# Tuning a nanobody against a bacterial WH2 domain-containing protein

The nanobody covered a mixed surface on its target, a bacterial WH2 domain-containing protein: strands rich in basic residues, a glycine turn leading into a helix, and a neighboring stretch of helices and loop bearing glutamates.

Target sequence: MKPKLRVWVTFGDDLKFGDGRARLLEAIEQRGSLKKAAEAFEMSYRNAWGYLRELEHAAGFKFVERAPGGGPESGMRLTDAGKRFLRHYRTFRSALEGSMKRHFEQSFRQTRATRPTRSTR

Starting nanobody: EVQLVESGGGVVQPGRSLRLSCAASGFTFEDRSMHWVRQAPGKGLEWIGNIDMDEEERYNPSLKSLVTISRDDSTNTLYLQMNSLRAEDTAIYYCARLLGPSGSYTIPGGFGYWGKGTLVTVSS

Backbone model:
């Protein structure tokens, strides 16, 4: 039995940012290419590009930019603002994960912790 | 083995609603973008929409007001809610997992795994 947490940061009323988009952005930074990052997630290049544009519109700032010398393979990297947001998201997510695990252990462990009714002679 | 099994199809009167289900197995469902596609009799494949790993939804603009896609990652199940059904919504409905190096929506070349479909007939 394991706890599971799903959490999103929302921009406006509509656009969710969660672990899925965080992993996509991390893959873009690691691979230097939106095409390669999208392939790792079995997403179409067009969908990945659309998700990025939608995210940037909702957030009001750019997450990605063209990498110099990227050529025809859609070279791409995170902006400084994108890196900062991603770092903040990961810190937030990690803190919640830790809190959830601690609370789960306390809540589901206590039913076996009964007061001893006899001395240990 | 990857399996996608659609259900919930049948005969329904115009104006009614219908909810389709897709049971998924053989892969980490929560890590994948999932799609609904349909094929009306004698027509090509029509993309309905998708729902991604963060549960963000995208729809074919011509169907956006009529359909809602959702997912339950705890049961590995994808859903399609259809409202105000019309005769032109008669089709075989497929759920699909996109696969391929480019990740294109080029149907049928854009989908690596999909089910046998479930038939929806809208008939007065």
């Amino acid at each position: 039995m394991k706890p599971k947490l799903r959490v999103w940061v929302t921009f406006g009323d509509d656009l969710k940012f969660g672990d899925g988009r965080a992993r996509l952005l991390e893959a873009i930074e690691q691979r230097g290419s939106l095409k390669k990052a999208a392939e790792a997630f079995e997403m179409s290049y067009r969908n990945a590009w659309g998700y990025l544009r939608e995210l940037e519109h909702a957030a009001g700032f750019k997450f990605v930019e063209r990498a110099p010398g990227g050529g025809p393979e859609s070279g791409m990297r995170l902006t400084d603002a994108g890196k900062r947001f991603l770092r903040h998201y990961r810190t937030f997510r990690s803190a919640l994960e830790g809190s959830m695990k601690r609370h789960f252990e306390q809540s589901f462990r206590q039913t076996r912790a009964t007061r001893p009714t006899r001395s240990t002679r | 083995e990857v399996q996608l099994v659609e259900s919930g199809g049948g005969v329904v009167q115009p104006g009614r609603s219908l909810r389709l289900s897709c049971a998924a197995s053989g892969f980490t469902f929560e890590d994948r973008s999932m799609h609904w596609v349909r094929q009306a009799p004698g027509k090509g494949l029509e993309w309905i929409g998708n729902i991604d790993m963060d549960e963000e939804e995208r729809y074919n603009p011509s169907l956006k007001s009529l359909v809602t896609i959702s997912r339950d990652d705890s049961t590995n199940t994808l859903y399609l809610q259809m409202n105000s059904l019309r005769a032109e919504d008669t089709a075989i409905y497929y759920c699909a997992r996109l696969l391929g190096p480019s990740g294109s929506y080029t149907i049928p070349g854009g989908f690596g795994y999909w089910g046998k479909g479930t038939l929806v007939t809208v008939s007065s």

All structures and binding outcomes here were computed, and none was tested experimentally.

At the start, the binder's acidic CDR2 loop met target Arg6, Trp8 and the stretch from Leu15 to Arg21, while CDR1 and CDR3 both reached target Glu42. Each candidate carried one or more swaps on the template, meaning the best design so far, and was compared with it.

Candidate 1. With Asp52Ser, Ser102Thr and Gly103Ser, predicted affinity was lower than the template's. Binder Asp52 had formed a salt bridge with target Arg21, whereas the other two positions only grazed target Ser44. Losing that charge pair was a plausible cause, but the variant could not be placed reliably.

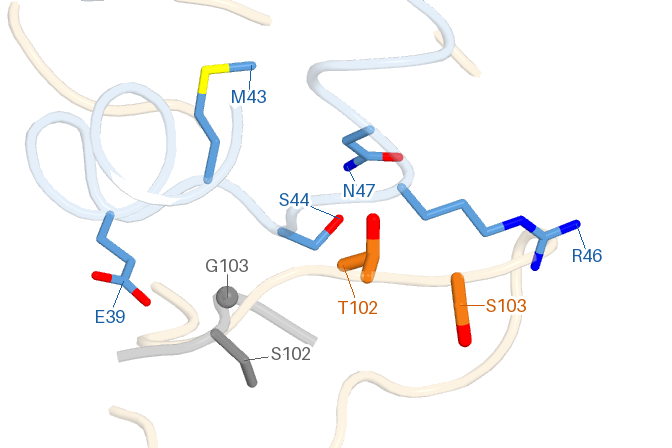
Ser102Thr and Gly103Ser are overlaid on the template's pose, with old side chains gray, new ones orange, and target residues, including Ser44 and Asn47, blue. Throughout, dashed lines are the polar contacts of just the one model drawn; the text follows the consensus of the predictions, so the two can differ.

Candidate 2. Benchmarked against the template, Ser33Ala with Leu99Thr ranked higher for predicted binding. Leu99 had rested against target Glu42; the smaller, polar threonine brushed target Ser44 and Asn47, while Ala33 gained a faint contact with target Tyr51. New hydrogen bonds joined binder Arg32 to target Phe41 and binder Gly100 to target Asn47, suggesting better-seated loops. Both swaps entered the template.

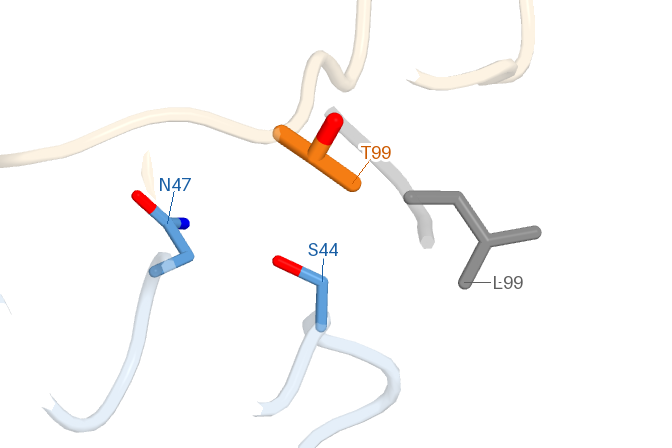
Leu99Thr is shown near target Ser44 and Asn47, with the old binder overlaid on the new pose.

Candidate 3. When Met53Tyr was made in CDR2, predicted binding went down sharply. Methionine had lain against target Gly20 and Tyr51, and no dependable arrangement emerged with tyrosine. A rigid ring probably fitted poorly where a flexible chain could settle.

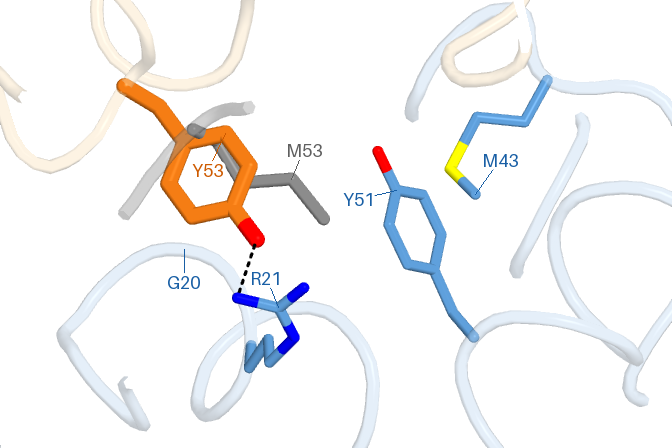
Met53Tyr is shown with target Gly20, Arg21, Met43 and Tyr51.

Candidate 4. When Arg32Ile and Met53Thr were put into the binder, computed affinity fell steeply. The swaps removed Arg32's salt bridge to target Glu42 and shortened the side chain that had reached target Gly20 and Tyr51. The new geometry was uncertain, and either swap could have been responsible.

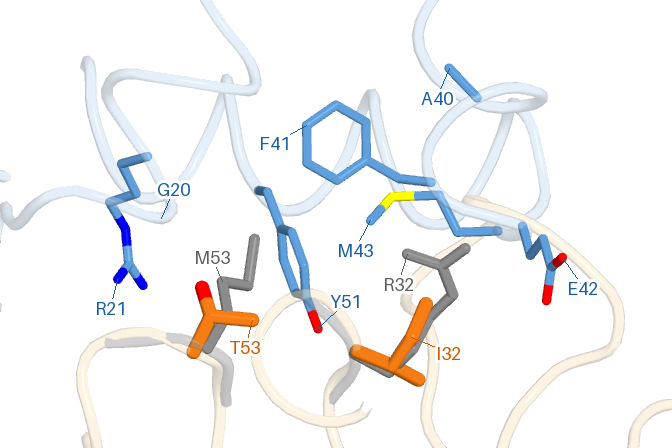
Arg32Ile and Met53Thr are overlaid on the template's pose near target Gly20, Phe41, Glu42 and Tyr51.

Candidate 5. Upon Asp54Glu, Thr99Ala and Gly103Ala, the complex was predicted to form far less readily. Binder Asp54 had hydrogen-bonded to the target backbone from Gly18 through Arg21 and paired with Arg21's charge. The two CDR3 positions had made little or no contact, so suspicion fell on Asp54Glu, although no trustworthy structure was available to check.

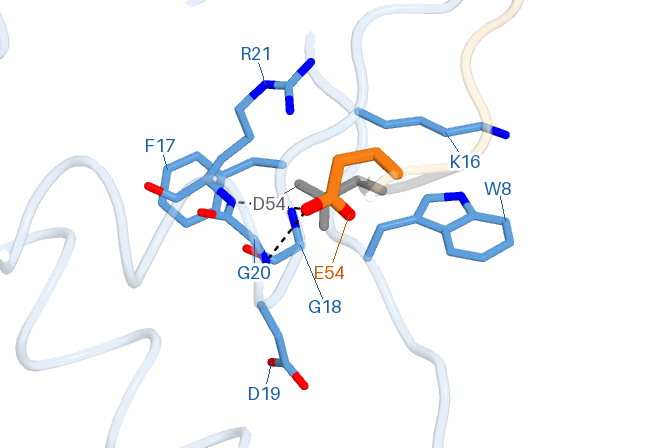
Asp54Glu is shown with target Trp8 and Lys16 through Arg21.

Candidate 6. Arg32Tyr with Ser102Gly made the binder far inferior to the template in predicted binding. Arg32 had engaged target Phe41 and Glu42, while Ser102 merely skimmed target Asn47. The aromatic ring may have been hard to accommodate, but the variant's placement was unresolved and neither swap was isolated.

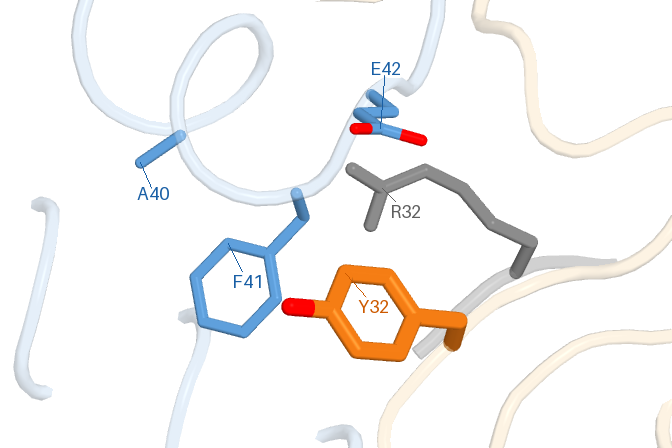
Arg32Tyr is shown beside target Ala40, Phe41 and Glu42.

Candidate 7. The modeled affinity of the Asp54Thr and Thr99Leu variant was much lower than the template's. No convincing complex emerged. Threonine lacked the carboxylate that had suited the target's Gly18 to Arg21 stretch, a likely cost, though restoring Leu99 may also have contributed.

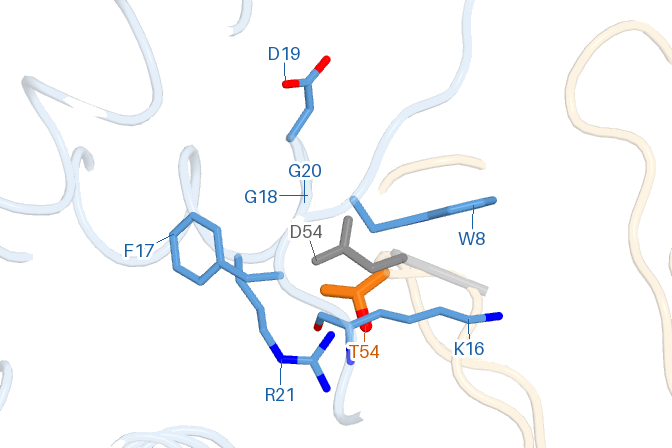
Asp54Thr is overlaid on the template's pose beside target Gly18 through Arg21.

Candidate 8. Set against the template, Glu55Pro ranked far lower for predicted binding. Glu55 had made a salt bridge to target Arg6, leaned on target Trp8 and used its backbone to hydrogen-bond with target Lys16. Proline has neither a charge nor a backbone NH, and it restricts loop shape, any of which might explain why the variant found no clear placement.

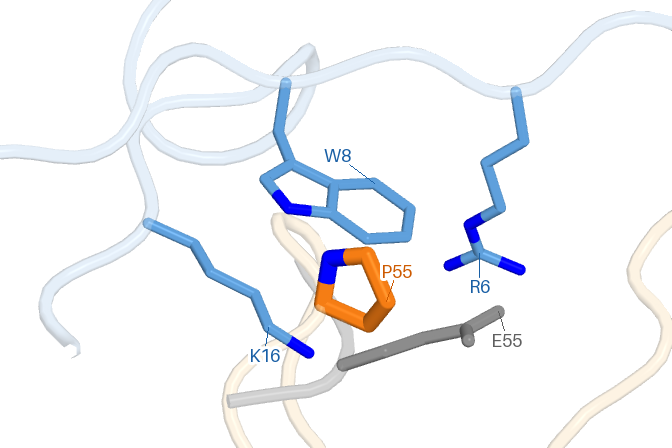
Glu55Pro is shown with target Arg6, Trp8 and Lys16.

Candidate 9. When Phe27Gly, Arg32Asn and Gly103Ala were made, predicted binding went up greatly. Asn32 kept the hydrogen bond to target Phe41's backbone but gave up arginine's packing and its salt bridge to target Glu42. Positions 27 and 103 had no lasting target contact before or after. Binder Thr28, however, now nestled against target Phe41 and Glu42 and hydrogen-bonded to the latter, perhaps because smaller neighbors let CDR1 shift. All three swaps entered the template, their separate contributions unknown.

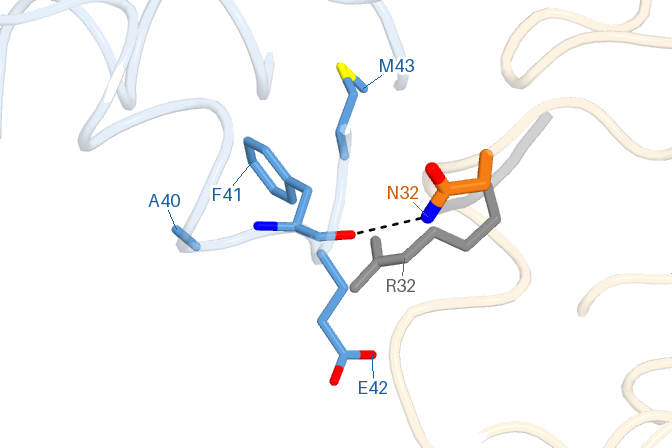
Arg32Asn is shown beside target Ala40 through Met43.

Candidate 10. When Asp54Asn, Arg58Asp and Thr99Leu went into the binder, expected affinity fell heavily. Binder Asp54 lost the charge that had paired with target Arg21, and binder Arg58, formerly bridged to target Glu54, became an acid that could repel it. The bound arrangement was uncertain, leaving the causes unseparated.

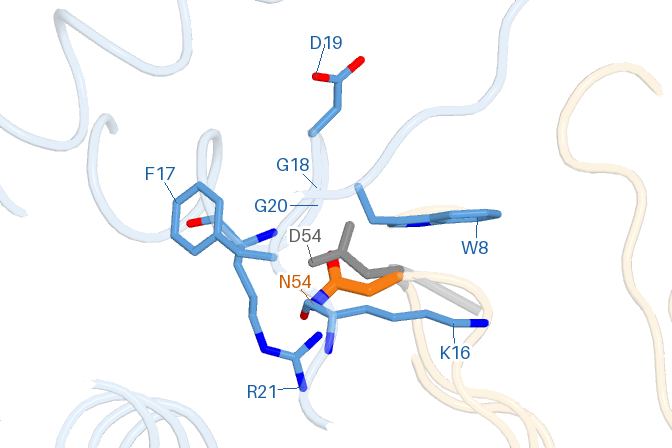
Asp54Asn is overlaid on the template's pose near target Trp8 and Gly18 through Arg21.

Candidate 11. Upon Arg58His, the modeled complex formed far less readily. Histidine still hydrogen-bonded to target Glu54, but the salt bridge disappeared, as did packing of binder Thr28 against target Phe41 and Glu42 and of binder Pro101 against target Arg46. Arginine's reach and charge apparently outweighed its closeness to the like-charged target Arg21.

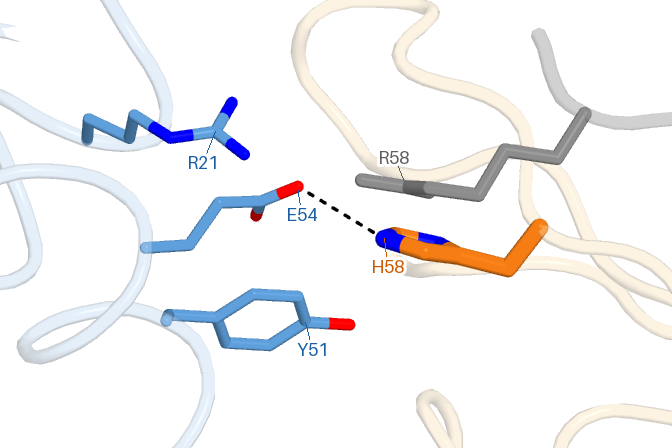
Arg58His is shown with target Arg21, Tyr51 and Glu54.

Candidate 12. Asp54Glu alone left the binder far inferior to the template in computed binding. The charge was unchanged, yet the variant had no reliable fit. Aspartate had sat at the start of a target helix, where exposed backbone NH groups welcome a carboxylate, and an extra methylene probably pushed that group out of register.

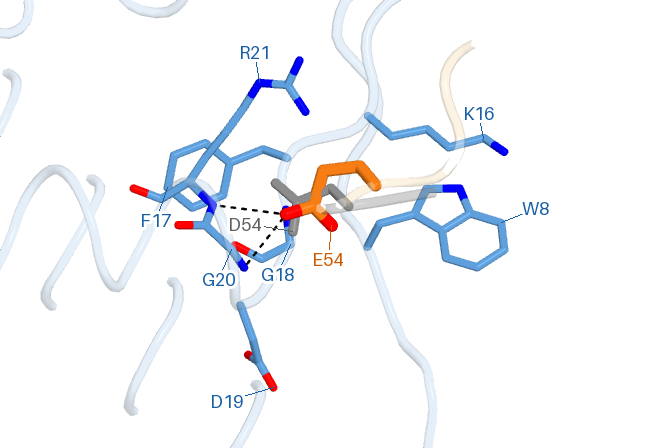
Asp54Glu is shown beside target Gly18, Asp19, Gly20 and Arg21.

Candidate 13. With Asp54Asn alone, predicted affinity was much lower than the template's. Asparagine matched aspartate's size but could not form its salt bridge with target Arg21, and its contacts remained undefined. Together with the previous candidate, this implied that the site needed both short length and negative charge.

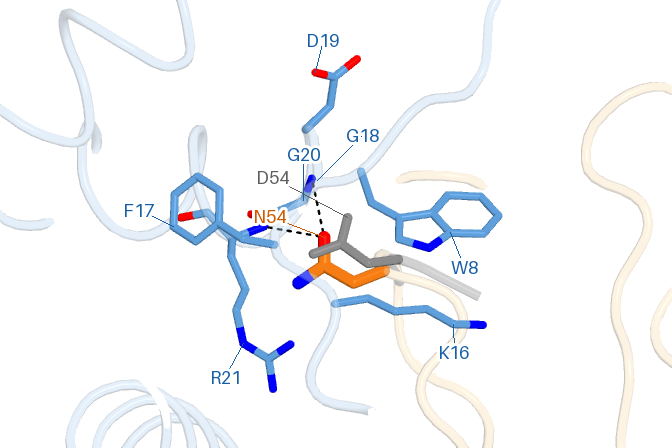
Asp54Asn is shown with target Trp8 and Lys16 through Arg21.

Candidate 14. Compared with the template, Arg58Tyr with Tyr105Ser ranked far lower for modeled binding. No credible bound structure resulted. Binder Tyr105 had no persistent target contact in this template, so losing Arg58's bridge to target Glu54 was the simpler explanation, although Tyr105 might have supported CDR3's shape.

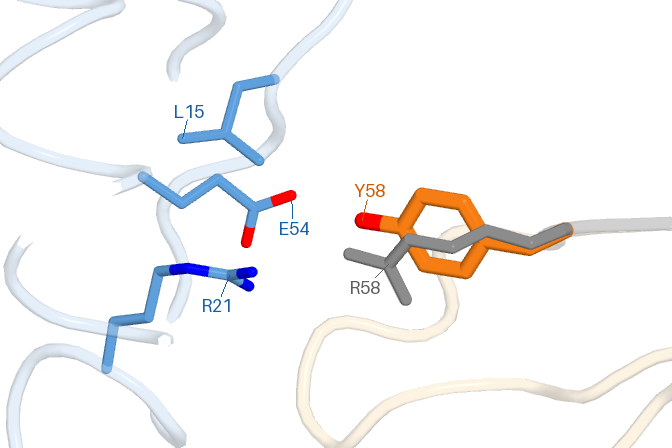
Arg58Tyr is overlaid on the template's pose near target Leu15, Arg21 and Glu54.

Candidate 15. When Asp52Glu and Ser102Gly were made, predicted binding went down sharply. Binder Asp52 had paired with target Arg21 while lying near the acidic target Glu54, and a longer acid may have upset that balance. Ser102 had only brushed target Asn47 and Gly50. The variant's own contacts could not be established.

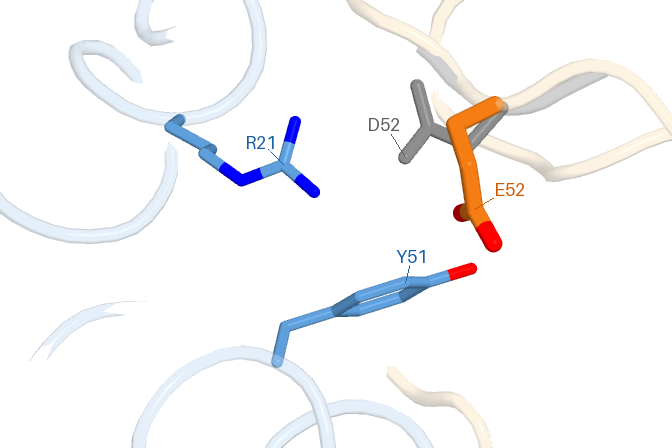
Asp52Glu is overlaid on the template's pose beside target Arg21 and Tyr51.

Candidate 16. When Ala33Thr and Ser102Gly were introduced, computed affinity fell. Thr33 turned a faint contact with target Tyr51 into a hydrogen bond, while Gly102 lost serine's light contacts. Elsewhere, binder Thr28 let go of target Glu42, and binder Asp73 lost its salt bridge to target Arg6. The new bond seemingly did not repay those losses.

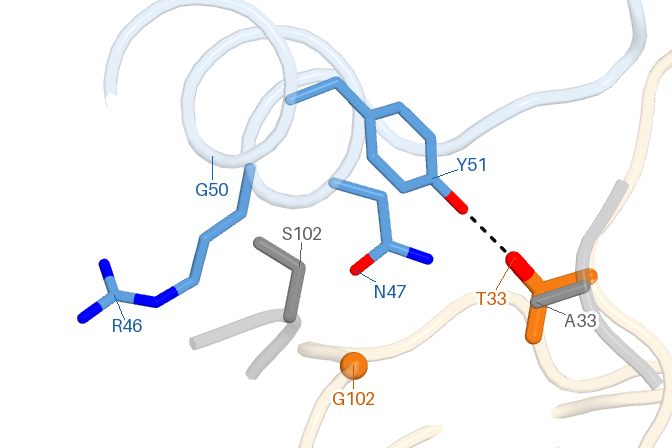
Ala33Thr and Ser102Gly are shown with target Arg46, Asn47, Gly50 and Tyr51.

Candidate 17. Upon Glu56Asn, the complex was predicted to form more readily. Asn56 retained the hydrogen bond to target Lys16's backbone and rested against that residue instead of target Leu15. Binder Asp54 also gained packing against Lys16, although binder Pro101 lost its own against target Arg46. The shorter, neutral side chain may have let CDR2 sit more snugly, and the swap was kept.

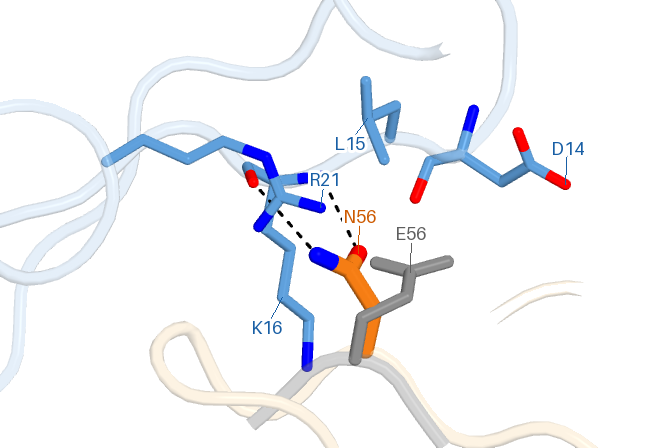
Glu56Asn is shown with target Asp14, Leu15, Lys16 and Arg21.

Candidate 17 was the best design overall, ranking far above the start in predicted binding. It carried Phe27Gly, Arg32Asn, Ser33Ala, Glu56Asn, Leu99Thr and Gly103Ala.

Final nanobody: EVQLVESGGGVVQPGRSLRLSCAASGGTFEDNAMHWVRQAPGKGLEWIGNIDMDENERYNPSLKSLVTISRDDSTNTLYLQMNSLRAEDTAIYYCARLTGPSASYTIPGGFGYWGKGTLVTVSS

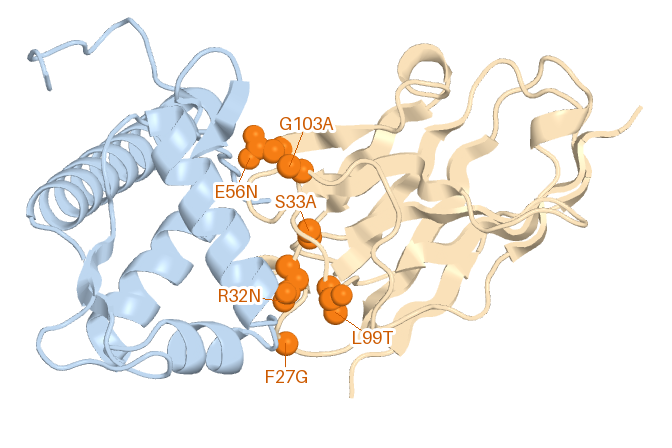
The final complex is shown with the target pale blue, the binder pale orange, and side chains that differ from the start as orange spheres.

The predictions favored a binder anchored by CDR2. Its Asp54 offered a short carboxylate to the target's Gly18 to Arg21 stretch, supported by a flexible, hydrophobic Met53, acids at positions 52 and 55 facing target Arg21 and Arg6, a compact amide at 56, and a long, positive Arg58 reaching target Glu54. In CDR1, small polar Thr28 and Asn32 suited target Phe41 and Glu42, although the swaps retained in CDR1 and CDR3 were favored only as groups.

The predictions argued against lengthening or neutralizing binder Asp54, placing tyrosine at 53 or proline at 55, and removing the positive charge at 58. They also favored judging the interface as a whole, since a variant could lose a salt bridge and rank higher, or gain a hydrogen bond and rank lower.